# Mutating a minibinder against a mercuric resistance regulator

The starting design is a 72-residue helical minibinder, modelled with its second and fifth helices against the mercuric resistance operon regulatory protein of Tepidimonas taiwanensis.

Target sequence: MRIHTLAKRVGIDPDTVRFYEARGLLPQPRRLPNGYRDYDDADVQRLHFIRHCRALEMPLEEIQALLQVWEGTPSRHRDVHALIRAQQQRVRERLRALRALERQLQALLARCQHGPQQEPTGRCRVLDALAHDLCEASCGARHASPVSQSR

Starting binder: MSLKEFFEAFMRPGSEVMRTFEEYFFELGNPKEAFRRLARRYGFDPEEALREFRKYLEERGLDAELDFFFDQ

Modelled complex:
């Protein structure tokens, strides 16, 4: 089948198929006598596997390692579990960062509720705090510079 | 980081540069736009980086990457 038919069957863009070829996750297809790429049902199954791993947001180099296990490397169960645990750990780190961000937003809102001066025409205490670097307690240090402009 | 070092990092599986490109590509759906954003993030001029990257790929005979980025 041609690339557009393959992409439609899997439910991805043709450019995504070409990206996976460029990254080595999909083998280079055989060519027809007219020069067109020719894909088969094995390519469909491989792309479904890749798509399911991407739904978990796994990095492509880890998906490639999973594909190697799936396609005929003798059982490597510890390698599979290690790759899944690595993604789980990355998700836990994101959850911690999102919780810290939520606390920062709550602290900002608390400034307006506890401020003795809430003037309609003056600068809000929240806006003053945003004009200064607030990321002392819970923001990632490398993402939030000391003056938010250092770089 | 030099532009050459940037390209070498980009081509290395699992590098931070390549993983950042993957995030941009899956967000934007366009190879050149994802590369432009990546180049800006690393402090390069996007159009110069694209021109030099094409040369980098051509010199190394990387046809799949050339097709992906430049043969739309």
């Amino acid at each position: 089948m041609r690339i557009h038919t393959l992409a439609k069957r899997v439910g991805i863009d043709p450019d995504t198929v070409r990206f996976y070829e460029a990254r080595g996750l999909l083998p280079q297809p055989r060519r027809l006598p007219n020069g067109y790429r020719d894909y088969d049902d094995a390519d469909v199954q491989r792309l479904h596997f890749i798509r399911h791993c991407r739904a978990l947001e796994m990095p492509l180099e880890e998906i490639q390692a999973l594909l190697q296990v799936w396609e005929g490397t003798p059982s490597r169960h510890r390698d599979v579990h290690a790759l899944i645990r690595a993604q789980q750990q990355r998700v836990r780190e994101r959850l911690r960062a999102l919780r810290a961000l939520e606390r920062q937003l709550q602290a900002l809102l608390a400034r307006c509720q506890h401020g003795p001066q809430q003037e309609p025409t003056g600068r809000c205490r929240v806006l003053d705090a945003l004009a200064h670097d607030l990321c002392e307690a819970s923001c990632g240090a490398r993402h939030a510079s000391p003056v938010s402009q250092s770089r | 980081m030099s532009l050459k070092e940037f390209f070498e990092a980009f081509m290395r599986p699992g590098s931070e540069v390549m993983r950042t490109f993957e995030e941009y590509f899956f967000e934007l759906g366009n190879p050149k736009e994802a590369f432009r954003r990546l180049a800006r993030r690393y402090g390069f001029d996007p159009e110069e980086a694209l021109r030099e990257f094409r040369k980098y790929l051509e010199e190394r005979g990387l046809d799949a990457e050339l097709d992906f980025f430049f043969d739309q």

From helix 2, the binder's Phe21, Glu22, Phe25 and Phe26 gather around target Phe19, while Met18 rests on target Arg23. Binder Arg19 and Glu22 form salt bridges with target Glu61 and Arg23, respectively. From helix 5, Ala64 touches target Ala22, Asp67 pairs with target Arg37, and Phe68 lies against target Arg18 and Phe19.

All structures and effects on binding here are computed predictions, and none has been measured. Each round mutates the best design so far, called the reference.

## Round 1: Q72H

How does Q72H compare with the reference in affinity? Its predicted affinity matches closely. The binder's terminal Gln72 only grazes target Arg18, and histidine makes no lasting contact, so little seems to be at stake. Gln72 stays.

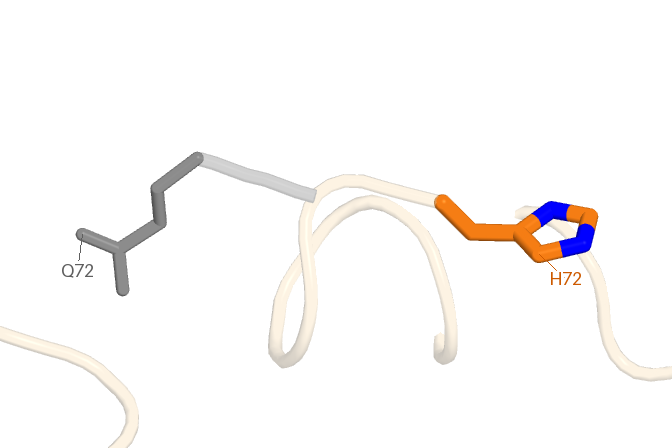
Q72H with the old binder overlaid on the new pose, the old side chain gray and the new one orange; target residues, blue in these close-ups, are too distant to appear. Only one of the repeated predictions is pictured each time, with dashes for its possible hydrogen bonds; the text goes by what most predictions agree on, which may be fewer bonds.

## Round 2: L57A

What is the binding consequence of L57A? Predicted binding is enhanced. Neither leucine nor alanine at this helix 4 position holds a contact with the target, and the bridge from binder Glu22 to target Arg23 disappears, so the contacts do not explain the gain. L57A joins the reference.

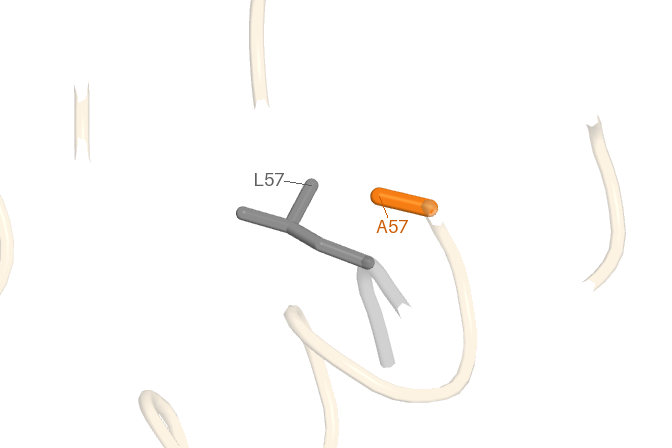
L57A, with no target residue near enough to draw.

## Round 3: F68I

Does F68I strengthen binding? No, predicted binding gets much weaker. Binder Phe68 lies against target Arg18, Phe19 and Ala22, whereas the isoleucine variant has no reliable pose. A shorter, branched side chain probably cannot cover the same surface as the flat ring. Phe68 stays.

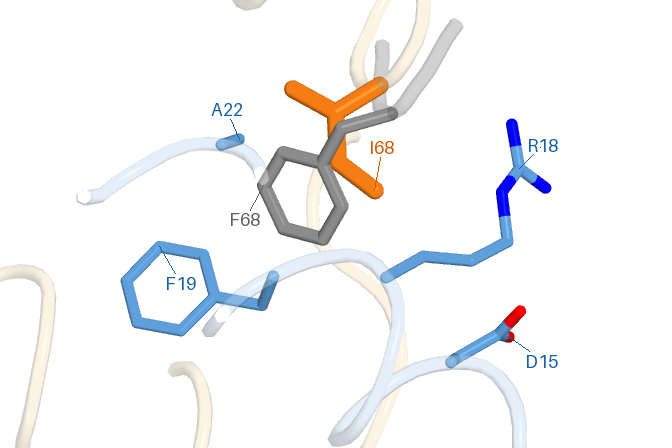
F68I beside target Asp15, Arg18, Phe19 and Ala22.

## Round 4: P13D/A64P

Does P13D/A64P favour or disfavour binding? It is predicted to disfavour binding strongly. Binder Pro13, in a loop, brushes target Glu61, and Ala64 sits against target Ala22. The variant cannot be placed with confidence. Aspartate might repel Glu61 and proline might distort helix 5, but their effects cannot be separated. Both are dropped.

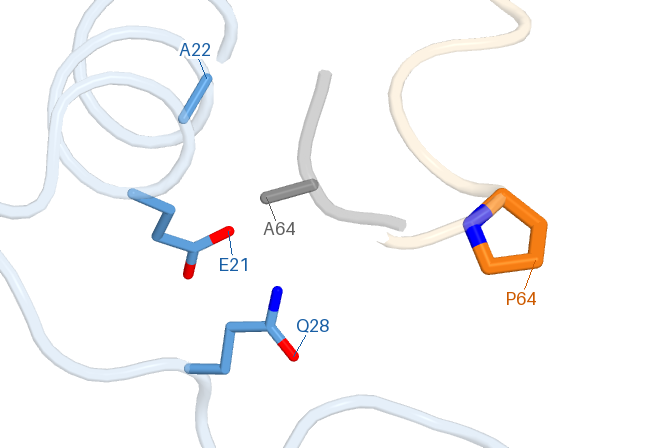
A64P, overlaid on the earlier pose, near target Glu21, Ala22 and Gln28.

## Round 5: R19Y

Should R19Y be avoided? Yes, predicted binding drops. Binder Arg19 rests on target Pro59 and bridges to Glu61 and Glu62, although it also lies near the like-charged Arg90. Tyrosine leaves the pose uncertain, plausibly because a neutral ring cannot replace those salt bridges. Arg19 stays.

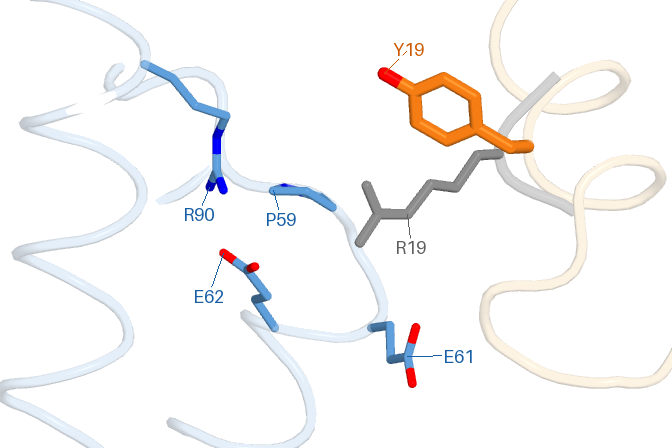
R19Y with target Pro59, Glu61, Glu62 and Arg90.

## Round 6: G14N/D67E

Does G14N/D67E give the target a stronger partner? No, a weaker one is predicted. Binder Gly14 only skims target Glu61, while Asn14 packs against it and forms a hydrogen bond. Binder Asp67 bridges to target Arg18 and Arg37, with a backbone hydrogen bond to Arg18; the longer Glu67 pairs with Arg31 and Arg37 instead.

Binder Arg19 also leaves target Pro59, and the like-charge approaches of Arg19 to target Arg90 and of binder Glu22 to target Glu61 vanish. With gains and losses mixed, neither mutation can be singled out. Neither is kept.

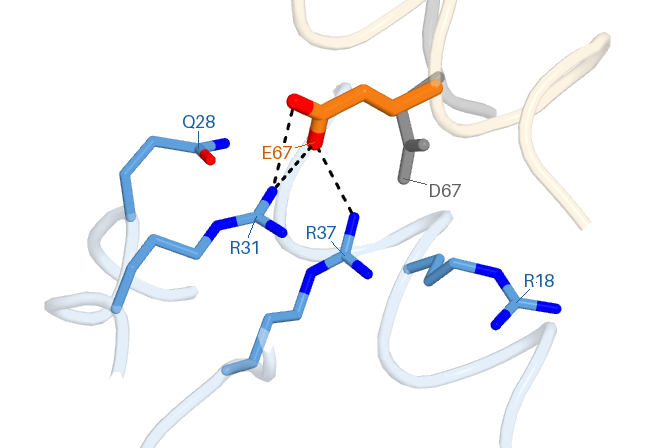
D67E among target Arg18, Gln28, Arg31 and Arg37.

## Round 7: F25Q/D67N

How does F25Q/D67N compare with the reference? Its predicted affinity falls far short. Binder Phe25 covers target Thr16 and Phe19, and Asp67 pairs with target Arg18 and Arg37. The two amides remove a hydrophobic ring and a negative charge together, and no dependable pose remains. Either loss could matter, and both mutations are discarded.

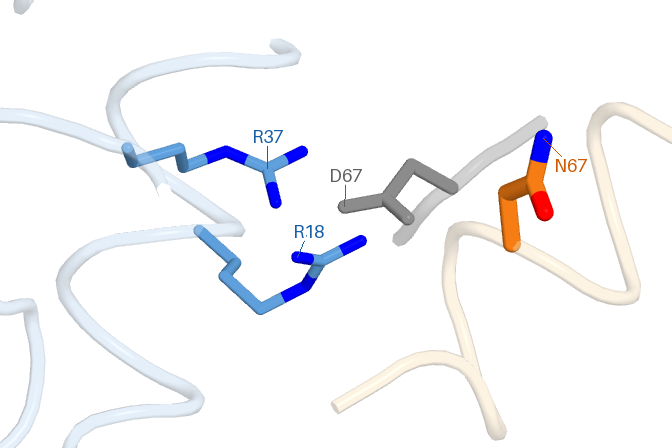
D67N near target Arg18 and Arg37.

## Round 8: F68Y

What does F68Y do to binding? Predicted binding is sharply reduced, and the pose becomes uncertain. Tyrosine only adds a hydroxyl to the binder ring that contacts target Arg18, Phe19 and Ala22. Taken with the isoleucine result, this suggests a site sensitive to shape, with little tolerance for an extra polar group. Phe68 stays.

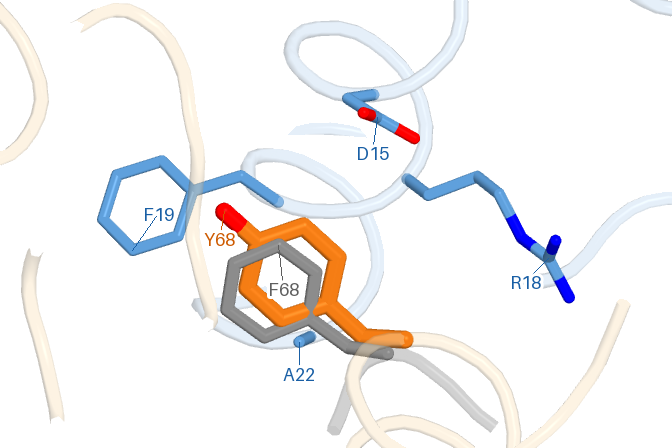
F68Y alongside target Asp15, Arg18, Phe19 and Ala22.

## Round 9: F10L

Does F10L strengthen binding? No, predicted binding stays about the same. Binder Phe10, in helix 1, has a backbone hydrogen bond to target Arg23, which Leu10 only brushes. Neither that bond nor the ring appears essential. The reference is unchanged.

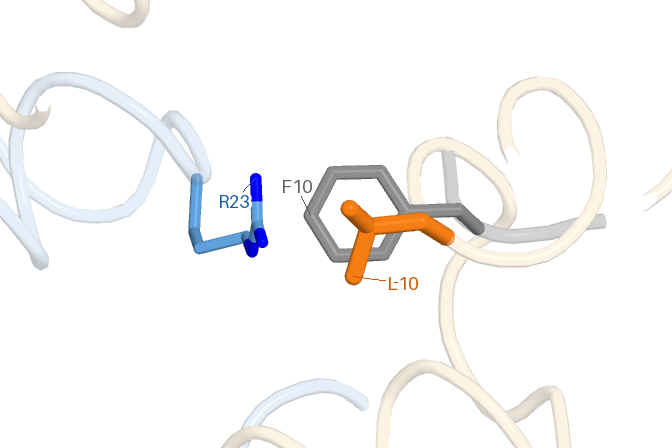
F10L near target Arg23.

## Round 10: R19N/A64Y

Does R19N/A64Y favour or disfavour binding? The prediction is strongly unfavourable, with no trustworthy pose. Asparagine removes the charge that binder Arg19 offers target Glu61 and Glu62. Tyrosine puts a large ring where binder Ala64 meets target Ala22, possibly crowding it. Either could be responsible, and neither is kept.

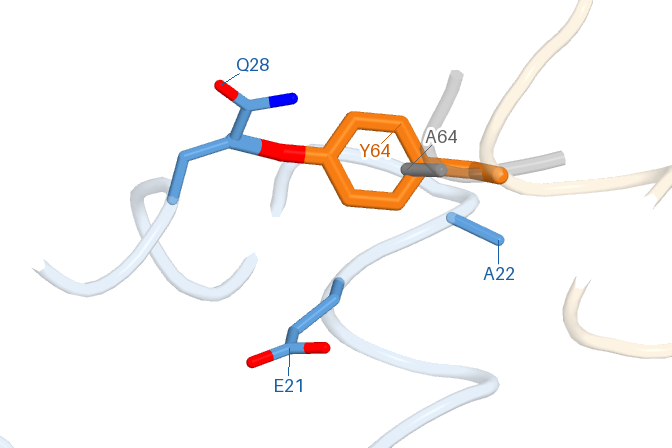
A64Y near target Glu21, Ala22 and Gln28.

## Round 11: F26L

Should F26L be avoided? Yes, predicted binding drops steeply. Binder Phe26 nestles among target Phe19, Tyr20, Arg54 and Leu60, and the leucine variant has no convincing pose. Leucine is still hydrophobic, so this site probably needs the ring's size and flat shape as well. Phe26 stays.

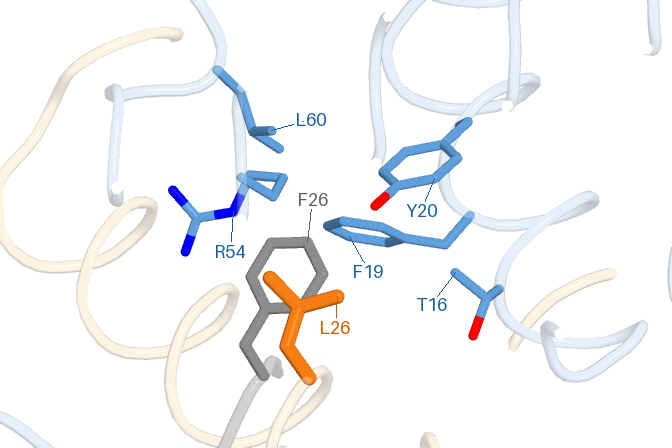
F26L among target Thr16, Phe19, Tyr20, Arg54 and Leu60.

## Round 12: E22K

Does E22K give the target a stronger partner? No, a far weaker one is expected. Binder Glu22 packs against target Phe19 and Leu60 and hydrogen bonds to the Leu60 backbone. Lysine might seem a better neighbour for target Glu61, yet the variant cannot be placed reliably. Its amine cannot accept a backbone hydrogen bond and may be repelled by target Arg23. Glu22 stays.

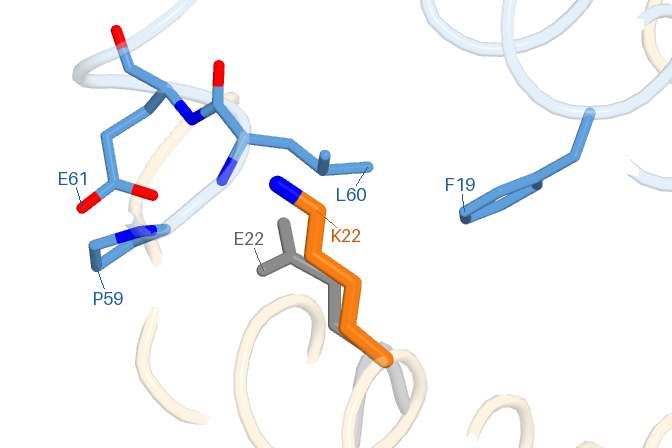
E22K, overlaid on the earlier pose, with target Phe19, Pro59, Leu60 and Glu61.

## Round 13: F25V

How does F25V compare with the reference? It falls well short in predicted affinity and has no secure pose. Valine is probably too small to cover target Thr16 and Phe19 as binder Phe25 does, and its branched shape is less suited to a helix. This time the loss traces to position 25 alone. Phe25 stays.

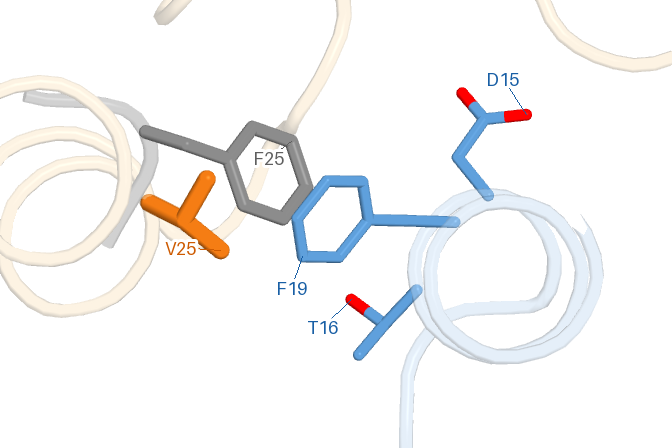
F25V beside target Asp15, Thr16 and Phe19.

## Round 14: E65T

What is the binding consequence of E65T? Predicted binding is reduced. Binder Glu65, in helix 5, lies against target Ala22 and forms a salt bridge with Arg23. Threonine leaves the pose in doubt, perhaps because it gives up the bridge and is too short to offer anything in exchange. It is not kept.

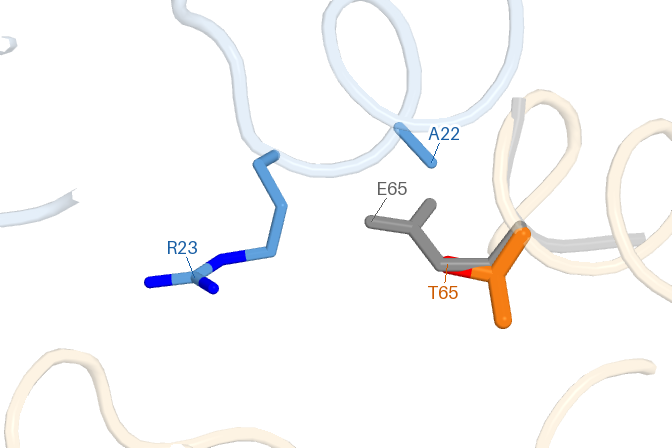
E65T beside target Ala22 and Arg23.

## Round 15: F25R/D71A

Does F25R/D71A strengthen binding? No, predicted binding gets far weaker, with no reliable pose. Arginine puts a charge where binder Phe25 covers target Thr16 and Phe19, and alanine removes the bridge from binder Asp71, in the terminal loop, to target Arg18. The result fits a need for Phe25, though Asp71 may also contribute. Both mutations are dropped.

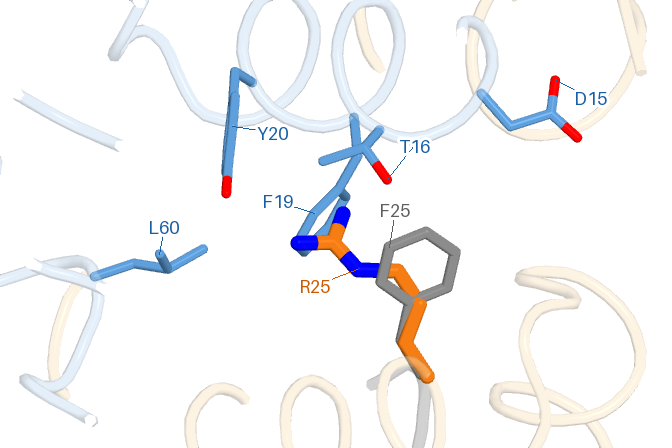
F25R, overlaid on the earlier pose, with target Asp15, Thr16, Phe19, Tyr20 and Leu60.

## Round 16: E27A/R41K

Does E27A/R41K favour or disfavour binding? It is predicted to favour binding. Binder positions 27, in helix 2, and 41, in helix 3, make no persistent target contact before or after. The contacts offer no explanation, and neither mutation can take the credit alone. Both join L57A in the reference.

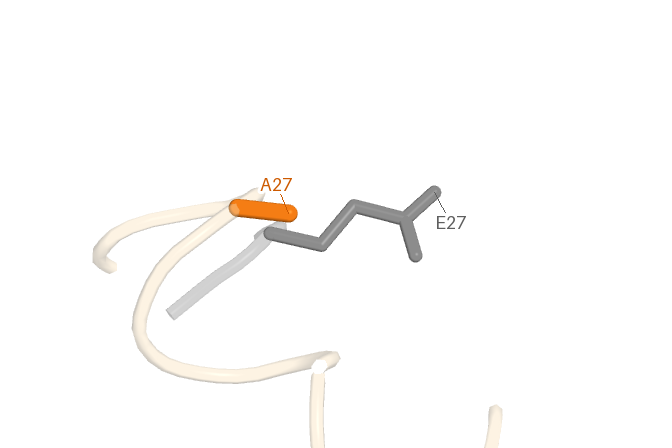
E27A, with no target residue near enough to draw.

## Round 17: E65W

Should E65W be avoided? No, it greatly boosts predicted binding. In the current reference, binder Glu65 bridges to target Arg23. Trp65 instead packs against target Phe19, Ala22 and Arg23 and hydrogen bonds to the Ala22 backbone. The broad indole, with its NH donor, appears to more than repay the lost bridge, as the small threonine could not.

Binder Glu22 also regains its bridge to Arg23, while binder Arg19 moves away from target Pro59 and the like-charged Arg90. E65W joins the reference.

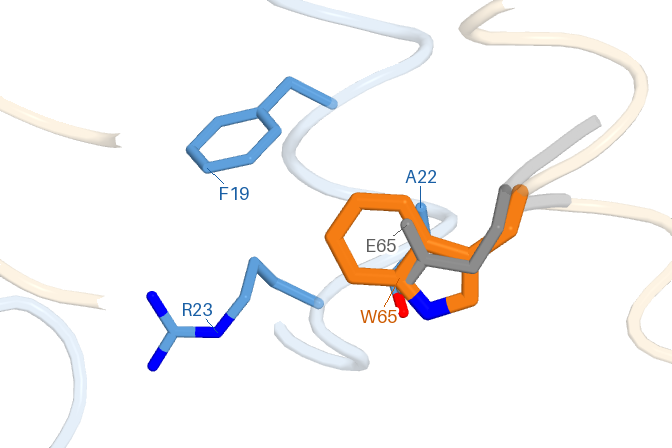
E65W against target Phe19, Ala22 and Arg23.

## Round 18: D67E

Does D67E give the target a stronger partner? No, a roughly equivalent one is predicted. Binder Asp67 now bridges to target Arg31 and Arg37, and glutamate keeps only Arg37. This basic patch seems to accept either acid. Because the reference has changed since round 6, the result does not prove that G14N caused that earlier loss. Asp67 stays.

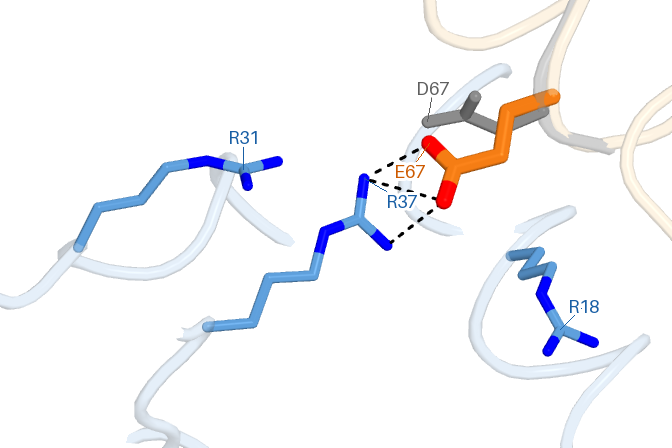
D67E near target Arg18, Arg31 and Arg37.

## Round 19: R19W/F68M

How does R19W/F68M compare with the reference? Its predicted affinity falls far short. Binder Trp19 rests on target Pro59 but lacks arginine's bridge to Glu61. Binder Met68 still touches target Arg18 and Phe19, though a flexible chain may fit them less well than a ring. Binder Glu22 no longer lies near target Glu61, but any relief of repulsion seems insufficient. Both positions have proved sensitive, so the loss cannot be assigned to one. Neither mutation is kept.

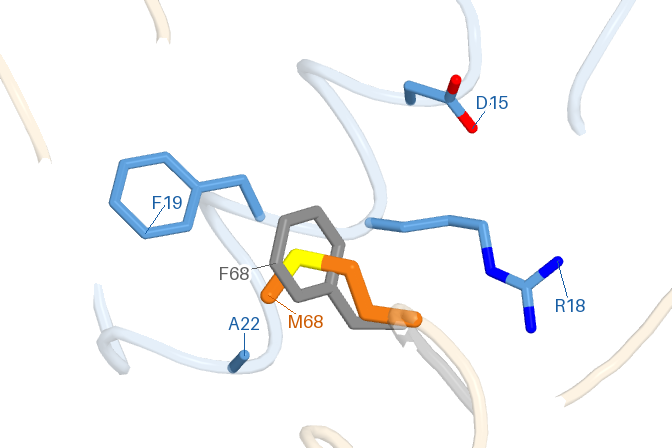
F68M beside target Asp15, Arg18, Phe19 and Ala22.

## What this target wants from a binder

The best design overall is E27A/R41K/L57A/E65W. It is predicted to bind far better than the starting design, and its interface is modelled with confidence.

Final binder: MSLKEFFEAFMRPGSEVMRTFEEYFFALGNPKEAFRRLARKYGFDPEEALREFRKYAEERGLDAWLDFFFDQ

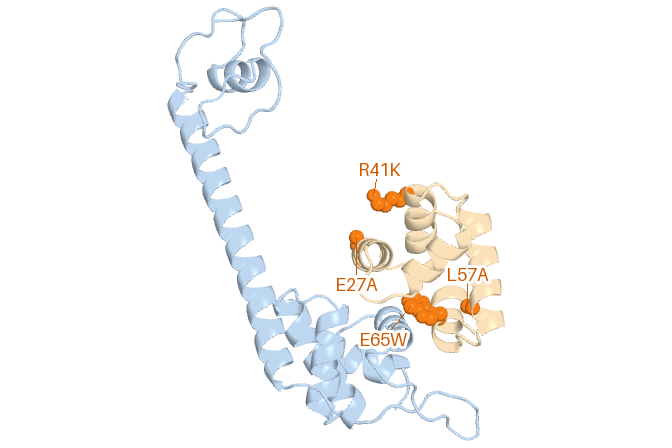
The final complex, with the target pale blue, the binder pale orange and the side chains that differ from the start as orange spheres.

The predictions favour an aromatic cluster around target Phe19. Binder Phe25, Phe26 and Phe68 each resist replacement, even by other hydrophobic residues. Phe21 also belongs to the cluster but is untested. At position 65, tryptophan gives the largest predicted gain by a single step, probably by extending this packing across target Ala22 and Arg23 and adding a backbone hydrogen bond.

Around the cluster, the predictions favour keeping binder Arg19 opposite target Glu61, Glu22 beside target Leu60 and Arg23, and either acid at position 67 near target Arg37. A small residue at 64 looks prudent, although the evidence comes only from paired mutations. Positions 10 and 72 tolerate the changes tried, while L57A and E27A/R41K help for reasons the contacts do not reveal.

The predictions argue against smaller side chains in place of the phenylalanines at 25, 26 and 68, a hydroxyl on the ring at 68, threonine at 65, removing the charge at 19 and reversing the charge at 22.